# Nanobody changes against a Cas6 domain protein

The target is the CRISPR-associated protein Cas6 C-terminal domain-containing protein from Candidatus Marsarchaeota group 2.

Target sequence: MLVLCDCVWMIELRVQLRLTAGRPPSGFTGLTTRAAFLGWVGDVKPALSTLLHGGYDATKRKRSFYSIKPVWAEPSGGHSFSVIFLEDSLAQDTLGALMQSPNRSLRIGEAVMEVTSLSIREVDMAAVGKRLGGLNSLDMRFRTPTYFSVKNSSFKVIQPNLTLLLTNIANTLHIARIESIPREKIKALRAKLGITGLDIRSVMTRDGSRVYPGFTGWVRLTAKGLDSEQASLLARLAEWAELLNVGGGRTAGFGVVEVSPPAKHAEPNQHA

Starting nanobody, numbered sequentially along the chain: EVQLVESGGGLVQAGGSLRLSCVASGITIADEDMAWYRQPPGNERDWVATIWGFLPIYADSVKGRFTVSRDNAKNTLYLQMNSLEPEDTATYYCWDLKLNIWGQGTLVTVSS

Backbone model:
């Protein structure tokens, strides 16, 4: 009898780029990164590109089954973006389309960029939560514009609202079939959390006539009186937030966060 | 110097099988993302399969018939080709994705 592995895994695709024409990408590139990515898939598989654009599941609810880390300058030179897939078959279909495509030239805003490398890594889901485990304080830095949508409101929440943050992460994990966390456990954890430091600024992102208000900056989250299960949950939610982005627009690179143990936040050069 | 050398090509009847080998030197194949491409006579080079660390993926035309694998002890990438069709006739190349290094190719001819 052939034994098949039923392993569910999450895959990060990393695309390395080199500028070949136009101006280098600058500022927040999430919307243009997504457009380039979907166009690239669509060159070979238009139906797949449409699916990635719509984000609907089999119940016709809108769902996001991937997150984008938008085009970013590398310290070593060049640029890259990443796509985190929350569903294995979507990842495999997308990777196949990209490998089949003869096109290696992407437009990111005014930049024309050559794809110089594709690589993947498997996200070790069993390791999520181990880096930040045991901490009762952590720093979360919002690297790209972040916002939360609320039912029955046309206004976005552009502050680091902890209830919306935790429930957004928990809902993403549920939809992706990674973990189902009861709402009462989220509420109980939230009741023991506070923001004990922050530096947040509002930002505005334009896409033609559409405007997306959001925020960037950092917050320090501090917990008091966590039991061991709650400490594990906080660590997992924080590390999942880093992997999957938070808030709205994950497929367009909004809500990219970095999470770390508490440390002195680096300041800009004071004499620049 | 990094080299990739393909072998195992030849003439085979439709419905038959072949296993291609790509022996690497100058790199450790276990650490590399590797692909197979093929060039049918008079046509452009087509993607066949990629193995990214733990994950193999395949072109639609070969899914279920071809399997990419590697033997790290022999520093060798394999392409097991089953249920061969005349349309599989091509020169097959292995390719290191990151280093952008190609082998010399091995010819596969599938007769009807």
């Amino acid at each position: 009898m052939l034994v098949l592995c039923d392993c569910v895994w999450m895959i990060e695709l990393r695309v390395q780029l080199r500028l070949t024409a136009g101006r280098p990408p600058s500022g927040f590139t999430g919307l243009t990164t997504r457009a380039a990515f979907l166009g690239w898939v669509g060159d070979v598989k238009p139906a797949l590109s449409t699916l990635l654009h719509g984000g609907y599941d089999a119940t016709k609810r809108k769902r996001s089954f991937y997150s984008i880390k938008p085009v970013w300058a590398e310290p070593s030179g060049g640029h890259s973006f990443s796509v985190i897939f929350l569903e294995d078959s979507l990842a495999q279909d997308t990777l196949g389309a990209l490998m089949q495509s003869p096109n290696r030239s992407l437009r990111i805003g005014e930049a024309v960029m050559e794809v110089t490398s594709l690589s993947i890594r498997e996200v070790d889901m069993a390791a999520v939560g181990k880096r930040l485990g045991g901490l009762n304080s952590l720093d979360m830095r919002f690297r790209t514009p972040t916002y939360f949508s609320v039912k029955n409101s046309s206004f976005k929440v552009i502050q680091p609202n902890l209830t919306l943050l935790l429930t957004n992460i928990a809902n993403t994990l549920h939809i992706a079939r990674i973990e189902s966390i009861p709402r009462e456990k989220i509420k109980a954890l939230r009741a023991k959390l506070g923001i004990t430091g922050l530096d947040i600024r509002s930002v505005m992102t334009r896409d033609g006539s559409r405007v997306y208000p959001g925020f960037t900056g950092w917050v320090r989250l501090t917990a008091k009186g966590l039991d061991s299960e709650q400490a594990s949950l906080l660590a997992r939610l924080a590390e999942w937030a880093e992997l999957l982005n938070v808030g709205g627009g994950r497929t367009a690179g909004f809500g990219v966060v970095e999470v770390s143990p508490p440390a002195k936040h680096a300041e800009p050069n004071q004499h620049a | 110097e990094v080299q990739l050398v393909e072998s195992g090509g030849g003439l085979v009847q439709a419905g038959g099988s072949l296993r291609l080998s790509c022996v690497a030197s100058g790199i450790t194949i276990a650490d590399e993302d590797m692909a197979w491409y093929r060039q049918p006579p008079g046509n452009e080079r087509d993607w066949v399969a990629t193995i990214w660390g733990f994950l193999p993926i395949y072109a639609d035309s070969v899914k279920g018939r071809f399997t990419v694998s590697r033997d790290n002890a022999k520093n060798t990438l394999y392409l097991q080709m089953n249920s061969l069709e005349p349309e599989d006739t091509a020169t097959y190349y292995c390719w290191d994705l990151k280093l952008n290094i190609w082998g010399q190719g091995t010819l596969v001819t599938v007769s009807s």

All structures and outcomes here come from comparing computed predictions, not from measurements.

## Round 1: F54M and I57D

In the binder's CDR2, F54 rests against target W9, I11 and E122, and I57 against target Q92 and L95. Might F54M with I57D bind more poorly than the parent, the best design so far?

Yes, much poorer binding is expected. The variant has no reliable placement. A charge beside target L95 may be costly, but either change could be responsible.

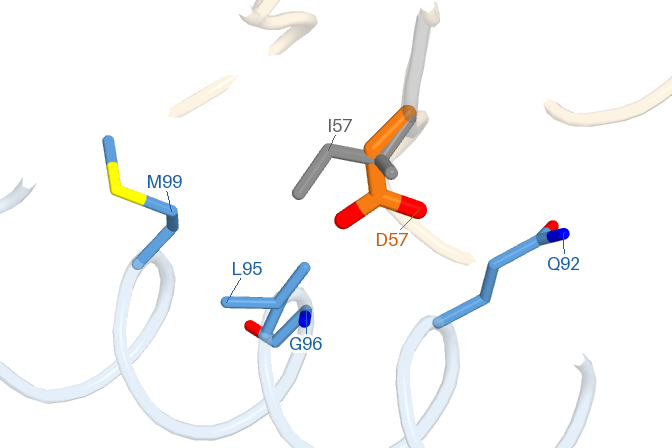
I57D overlaid on the parent's pose near Q92, L95 and M99, with the old side chain gray, the new orange and target residues blue. Dashes in these pictures mark polar contacts in a single prediction; only those that persist from model to model count as bonds in the text.

## Round 2: F54M, L55P, I57F and L97V

Alongside binder F54 and I57, L55 contacts target Q92 and I120, while L97 in CDR3 grazes target M99 and L118. Do these four changes make a better binder?

No, a far poorer one is predicted, with an uncertain position. Proline might distort CDR2, though its effect is not isolated.

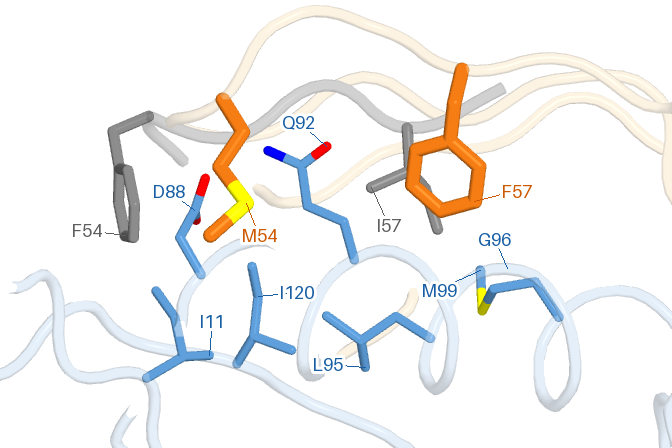
I57F and F54M with target I11, Q92, L95 and I120.

## Round 3: T50D and F54H

Binder T50, in CDR2, only brushes target M99, and F54 lies against target W9, I11 and E122. How do T50D and F54H affect the favourability of binding?

It falls steeply in the prediction, and no dependable pose emerges. Both changes add polarity beside hydrophobic target residues, a plausible cost.

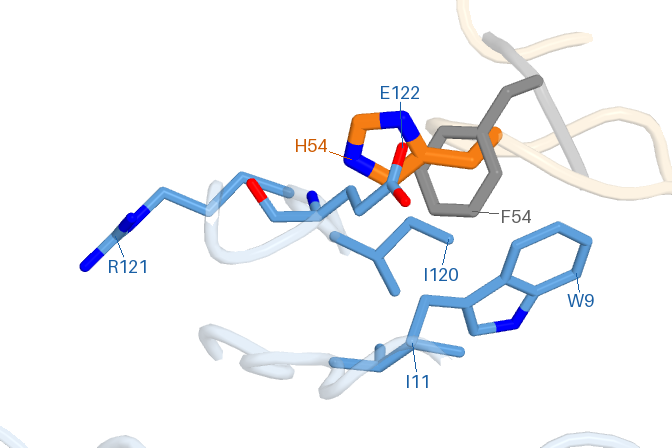
F54H overlaid on the parent's pose beside target W9, I11 and E122.

## Round 4: T50F and F54Y

The same binder positions, near target M99 and W9 respectively, now take larger aromatics. Does this variant retain less affinity than the parent?

Yes, it is predicted to retain far less. Its placement is unclear, so crowding by the new ring or hydroxyl is only a guess.

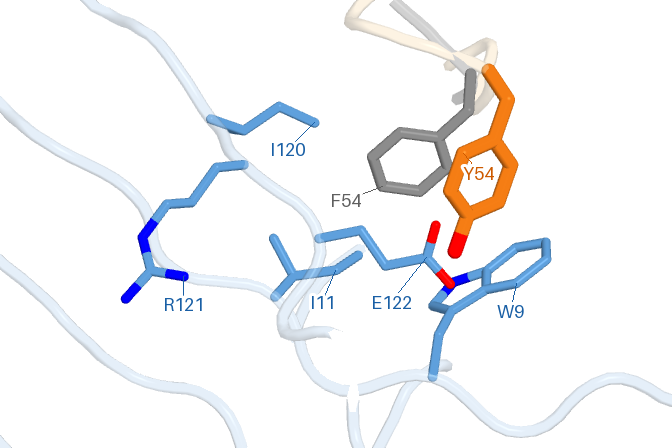
F54Y overlaid on the parent's pose beside target W9, I11 and E122.

## Round 5: D33Y, W52Y, I57V and L97W

Binder D33, in CDR1, skims target S119, and W52 in CDR2 meets target L95, M99 and I120. Binder I57 and L97 lie by target L95 and L118 respectively. With all four changed, is binding predicted to drop?

Yes, sharply. No trustworthy pose is available to show which change matters.

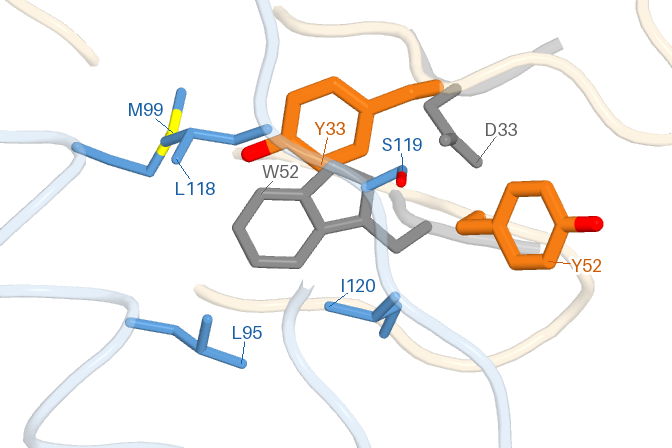
W52Y and D33Y overlaid on the parent's pose near target L95, M99, S119 and I120.

## Round 6: L55F

Binder L55 sits against target Q92 and I120. Is L55F harmful or helpful?

Harmful, the prediction suggests, and the binder's position becomes uncertain. The ring may fit poorly among its present neighbours, including binder W52.

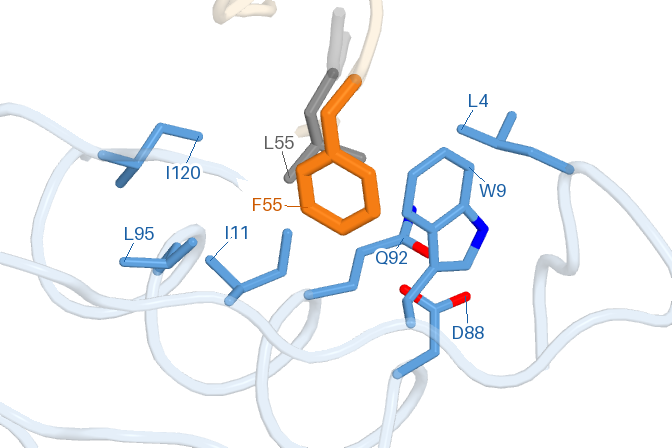
L55F with target W9, I11, Q92 and I120.

## Round 7: D33Y

Binder D33 makes only glancing contact with target S119. Might D33Y alone bind more poorly?

Yes, poorer binding is expected. Tyrosine may be too bulky beside this target strand, but there is no reliable pose to confirm it.

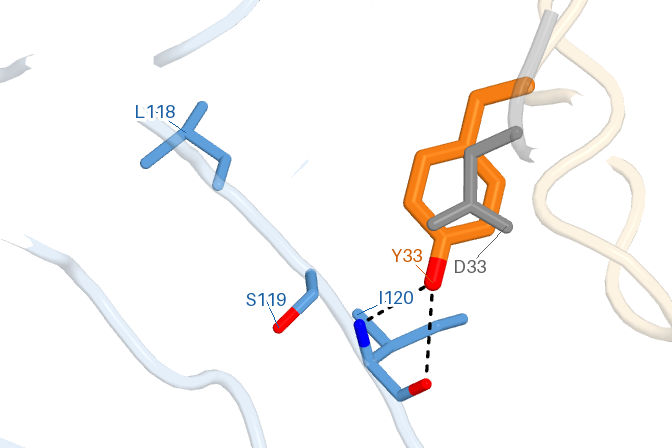
D33Y beside target L118, S119 and I120.

## Round 8: T50E

Binder T50 hardly reaches target M99. Does T50E make a better binder?

No, it is modelled as much poorer, with no settled placement. Burying a carboxylate beside methionine is probably costly, which also fits the variant containing T50D.

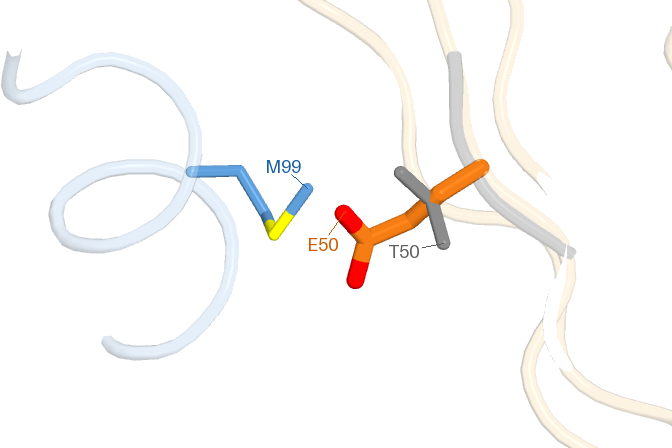
T50E overlaid on the parent's pose beside target M99.

## Round 9: P56K and K98Q

Neither binder P56 in CDR2 nor K98 in CDR3 contacts the target consistently. How do P56K and K98Q affect the favourability of binding?

It is predicted to rise, and both changes enter the parent. Binder Q98 hydrogen-bonds to target S117 and the L118 backbone, while K56 just brushes target Q92. Binder framework residue Y37 gains a hydrogen bond to the target M99 backbone. Better anchoring along the strand seems likely, though neither change is tested alone.

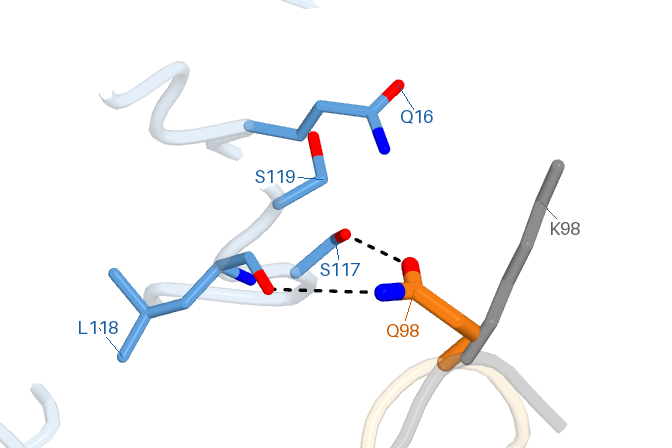
K98Q beside target S117, L118 and S119.

## Round 10: D31T, D33N, W52F and L55F

Binder D31 in CDR1 has no lasting contact, D33 grazes target L118 and S119, and L55 meets target Q92 and I120. Binder W52 contacts target L95, M99 and I120 and hydrogen-bonds to the L118 backbone. Does this variant retain less affinity?

No, it is predicted to hold more, and all four changes carry forward. The pose shifts. Binder N33 rests against target I120 and hydrogen-bonds to its backbone, while T31 stays uninvolved. Binder F52 keeps only target L95 and I120, and F55 meets target Q92 and L95. Binder D60 loses its salt bridge to target K45.

L55F alone was unfavourable, so context appears to matter: the smaller F52 may leave room for it.

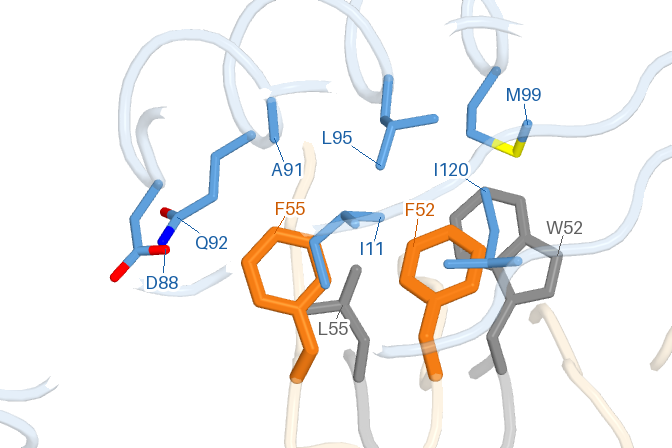
L55F and W52F with target I11, Q92, L95 and I120.

## Round 11: F52Y, F55V, I57F and L97S

Binder F52, F55 and I57 all contact target L95. Binder L97 lies against target M99 and L118, sharing a backbone hydrogen bond with the latter. With these four replaced, is binding predicted to drop?

Yes, greatly, and the pose is unresolved. Together the changes probably disrupt the hydrophobic fit.

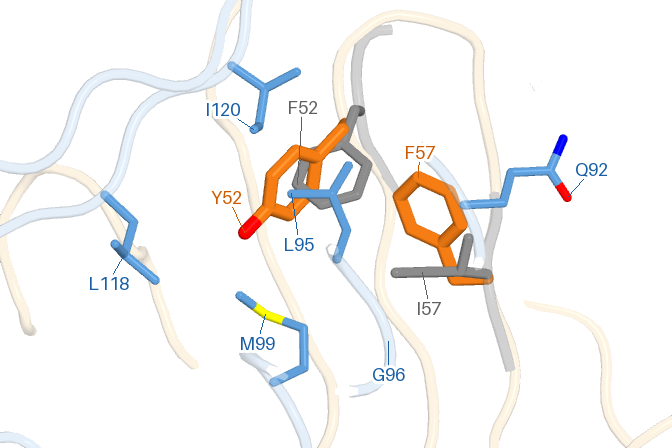
F52Y and I57F overlaid on the parent's pose near target Q92, L95 and I120.

## Round 12: N33V and Q98V

Binder N33 hydrogen-bonds to the target I120 backbone. Binder Q98 uses its backbone to bond with target S117 and L118, and also contacts S119. Are two valines harmful or helpful?

Very harmful, by prediction, with no dependable placement. Valine has no side-chain hydrogen-bonding groups, and its branching might hinder close approach to the strand.

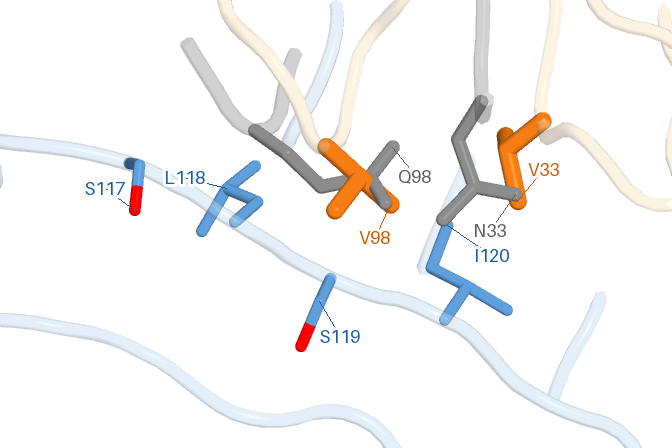
Q98V and N33V along target S117 to I120.

## Round 13: L97Q

Binder L97 nestles against target M99 and L118 and pairs with the L118 backbone. Might L97Q bind more poorly?

Yes, much poorer binding is expected. Binder Q97 still hydrogen-bonds to the target L118 backbone, but the packing goes, as does binder Y37's bond to target M99. Binder D60 regains its salt bridge to target K45, apparently without compensating. Leucine's hydrophobic contact seems important.

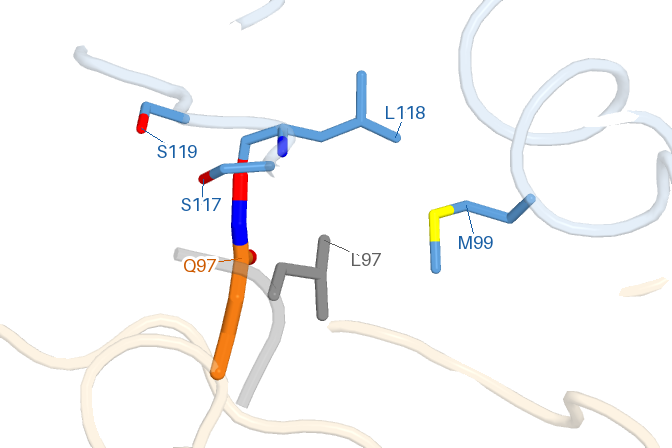
L97Q with target M99, S117, L118 and S119.

## Round 14: T50L

Binder T50 still only skims target M99. Does T50L make a better binder?

Yes, a far better one is predicted, and it becomes the parent. Binder L50 reaches both target M99 and I120. Binder F52 gains target I11, and F55 trades target L95 for W9 and D88. Leucine probably fills a hydrophobic gap between helix and strand that threonine leaves open and acidic residues suit poorly.

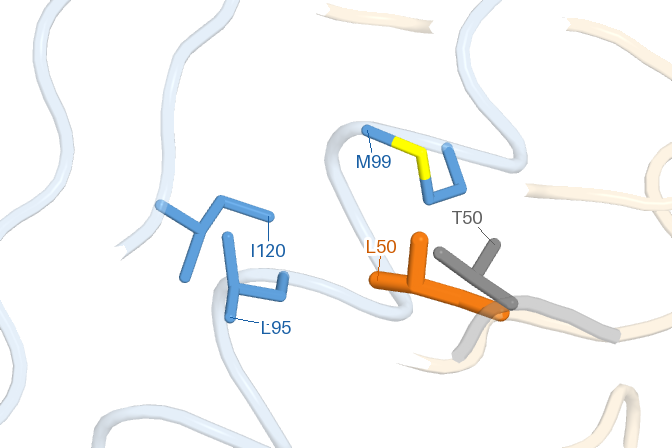
T50L with target L95, M99 and I120.

## Round 15: L50M, F52M, G53N and Q98S

Binder L50 contacts target M99 and I120, F52 contacts target I11, L95 and I120, and G53 grazes target E122. Binder Q98 bonds to the target L118 backbone and touches S119. How do these changes affect the favourability of binding?

It declines markedly in the prediction. Binder M50 adds target L95, but M52 loses target I11, N53 makes no consistent contact, and S98 only brushes the strand. The weakened strand attachment may contribute.

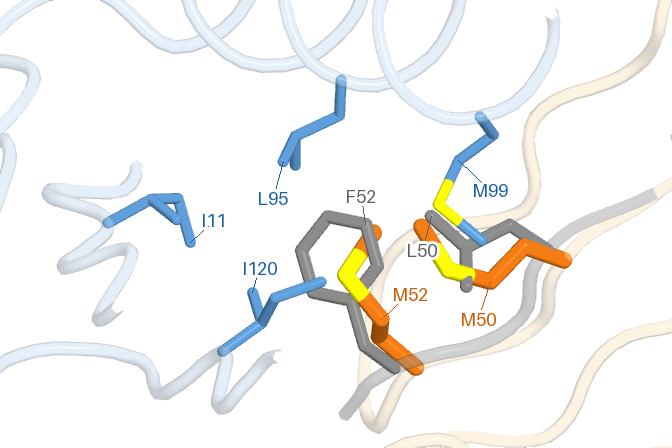
F52M and L50M with target I11, L95, M99 and I120.

## Round 16: I57S and N100H

Binder I57 lies against target Q92 and L95, while N100 in CDR3 contacts target T116 and hydrogen-bonds to its backbone. Does this variant retain less affinity?

Yes, far less is predicted. Binder H100 keeps the backbone bond, but its packing moves to target S117. Binder S57 swaps its packing for a hydrogen bond to the target Q92 backbone. Binder Y37 and L50 lose target M99, and F52 loses target L95, suggesting a looser hold on the helix.

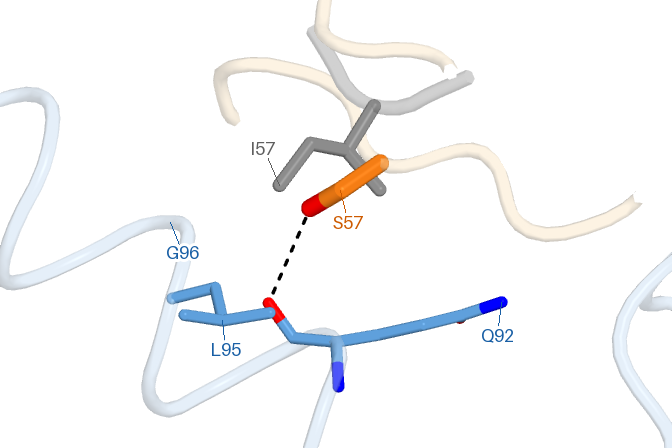
I57S beside target Q92, L95 and G96.

## Round 17: L50F

Binder L50 bridges target M99 and I120. With phenylalanine there, is binding predicted to drop?

Yes, substantially. Binder F50 keeps target I120 but loses M99. A rigid ring probably fits this gap poorly, consistent with the variant containing T50F.

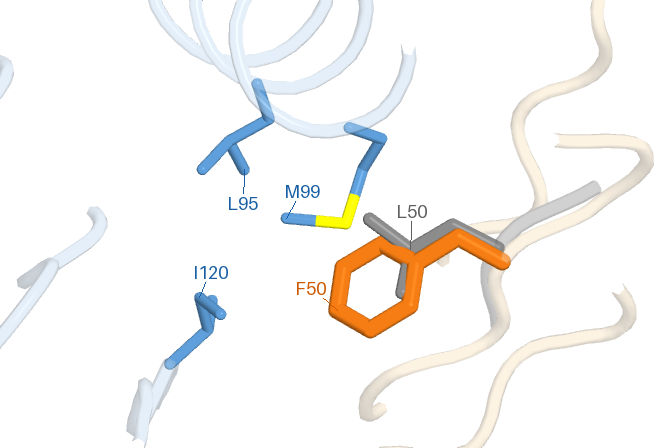
L50F with target L95, M99 and I120.

## The resulting design

The best design comes from round 14 and carries D31T, D33N, T50L, W52F, L55F, P56K and K98Q. It is predicted to bind far better than the start, with a confidently modelled interface.

Final sequence: EVQLVESGGGLVQAGGSLRLSCVASGITIATENMAWYRQPPGNERDWVALIFGFFKIYADSVKGRFTVSRDNAKNTLYLQMNSLEPEDTATYYCWDLQLNIWGQGTLVTVSS

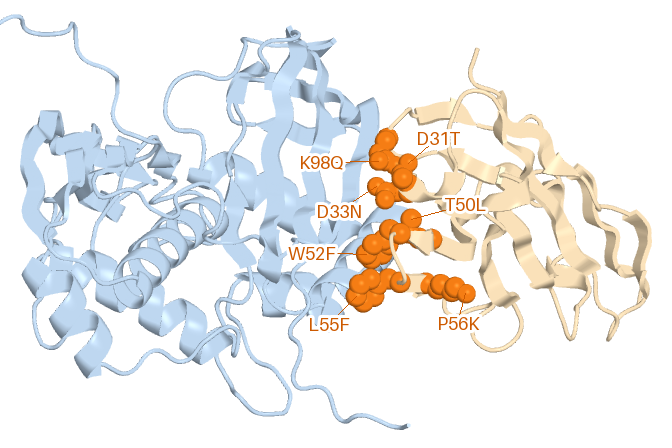
The final complex, with the target pale blue, the binder pale orange and changed side chains as orange spheres.

## What this target wants

The predictions favor hydrophobic cover for target L95, M99 and I120. Leucine at binder position 50 has the clearest support, joined by F52, I57 and framework W47. Binder F54 and F55 extend the cover toward target W9 and E122, though F55 is favored only alongside other changes. Binder L97 supplies hydrophobic contact with target M99 and L118.

They also favor hydrogen bonds to the target backbone: binder N33, L97, Q98 and N100 along the strand from T116 to I120, and Y37 at M99.

Avoid glutamate or phenylalanine at binder position 50, tyrosine at 33 and glutamine at 97. Replacing F54 or I57 always accompanies poorer predicted binding, but neither is changed alone, so that warning is less certain.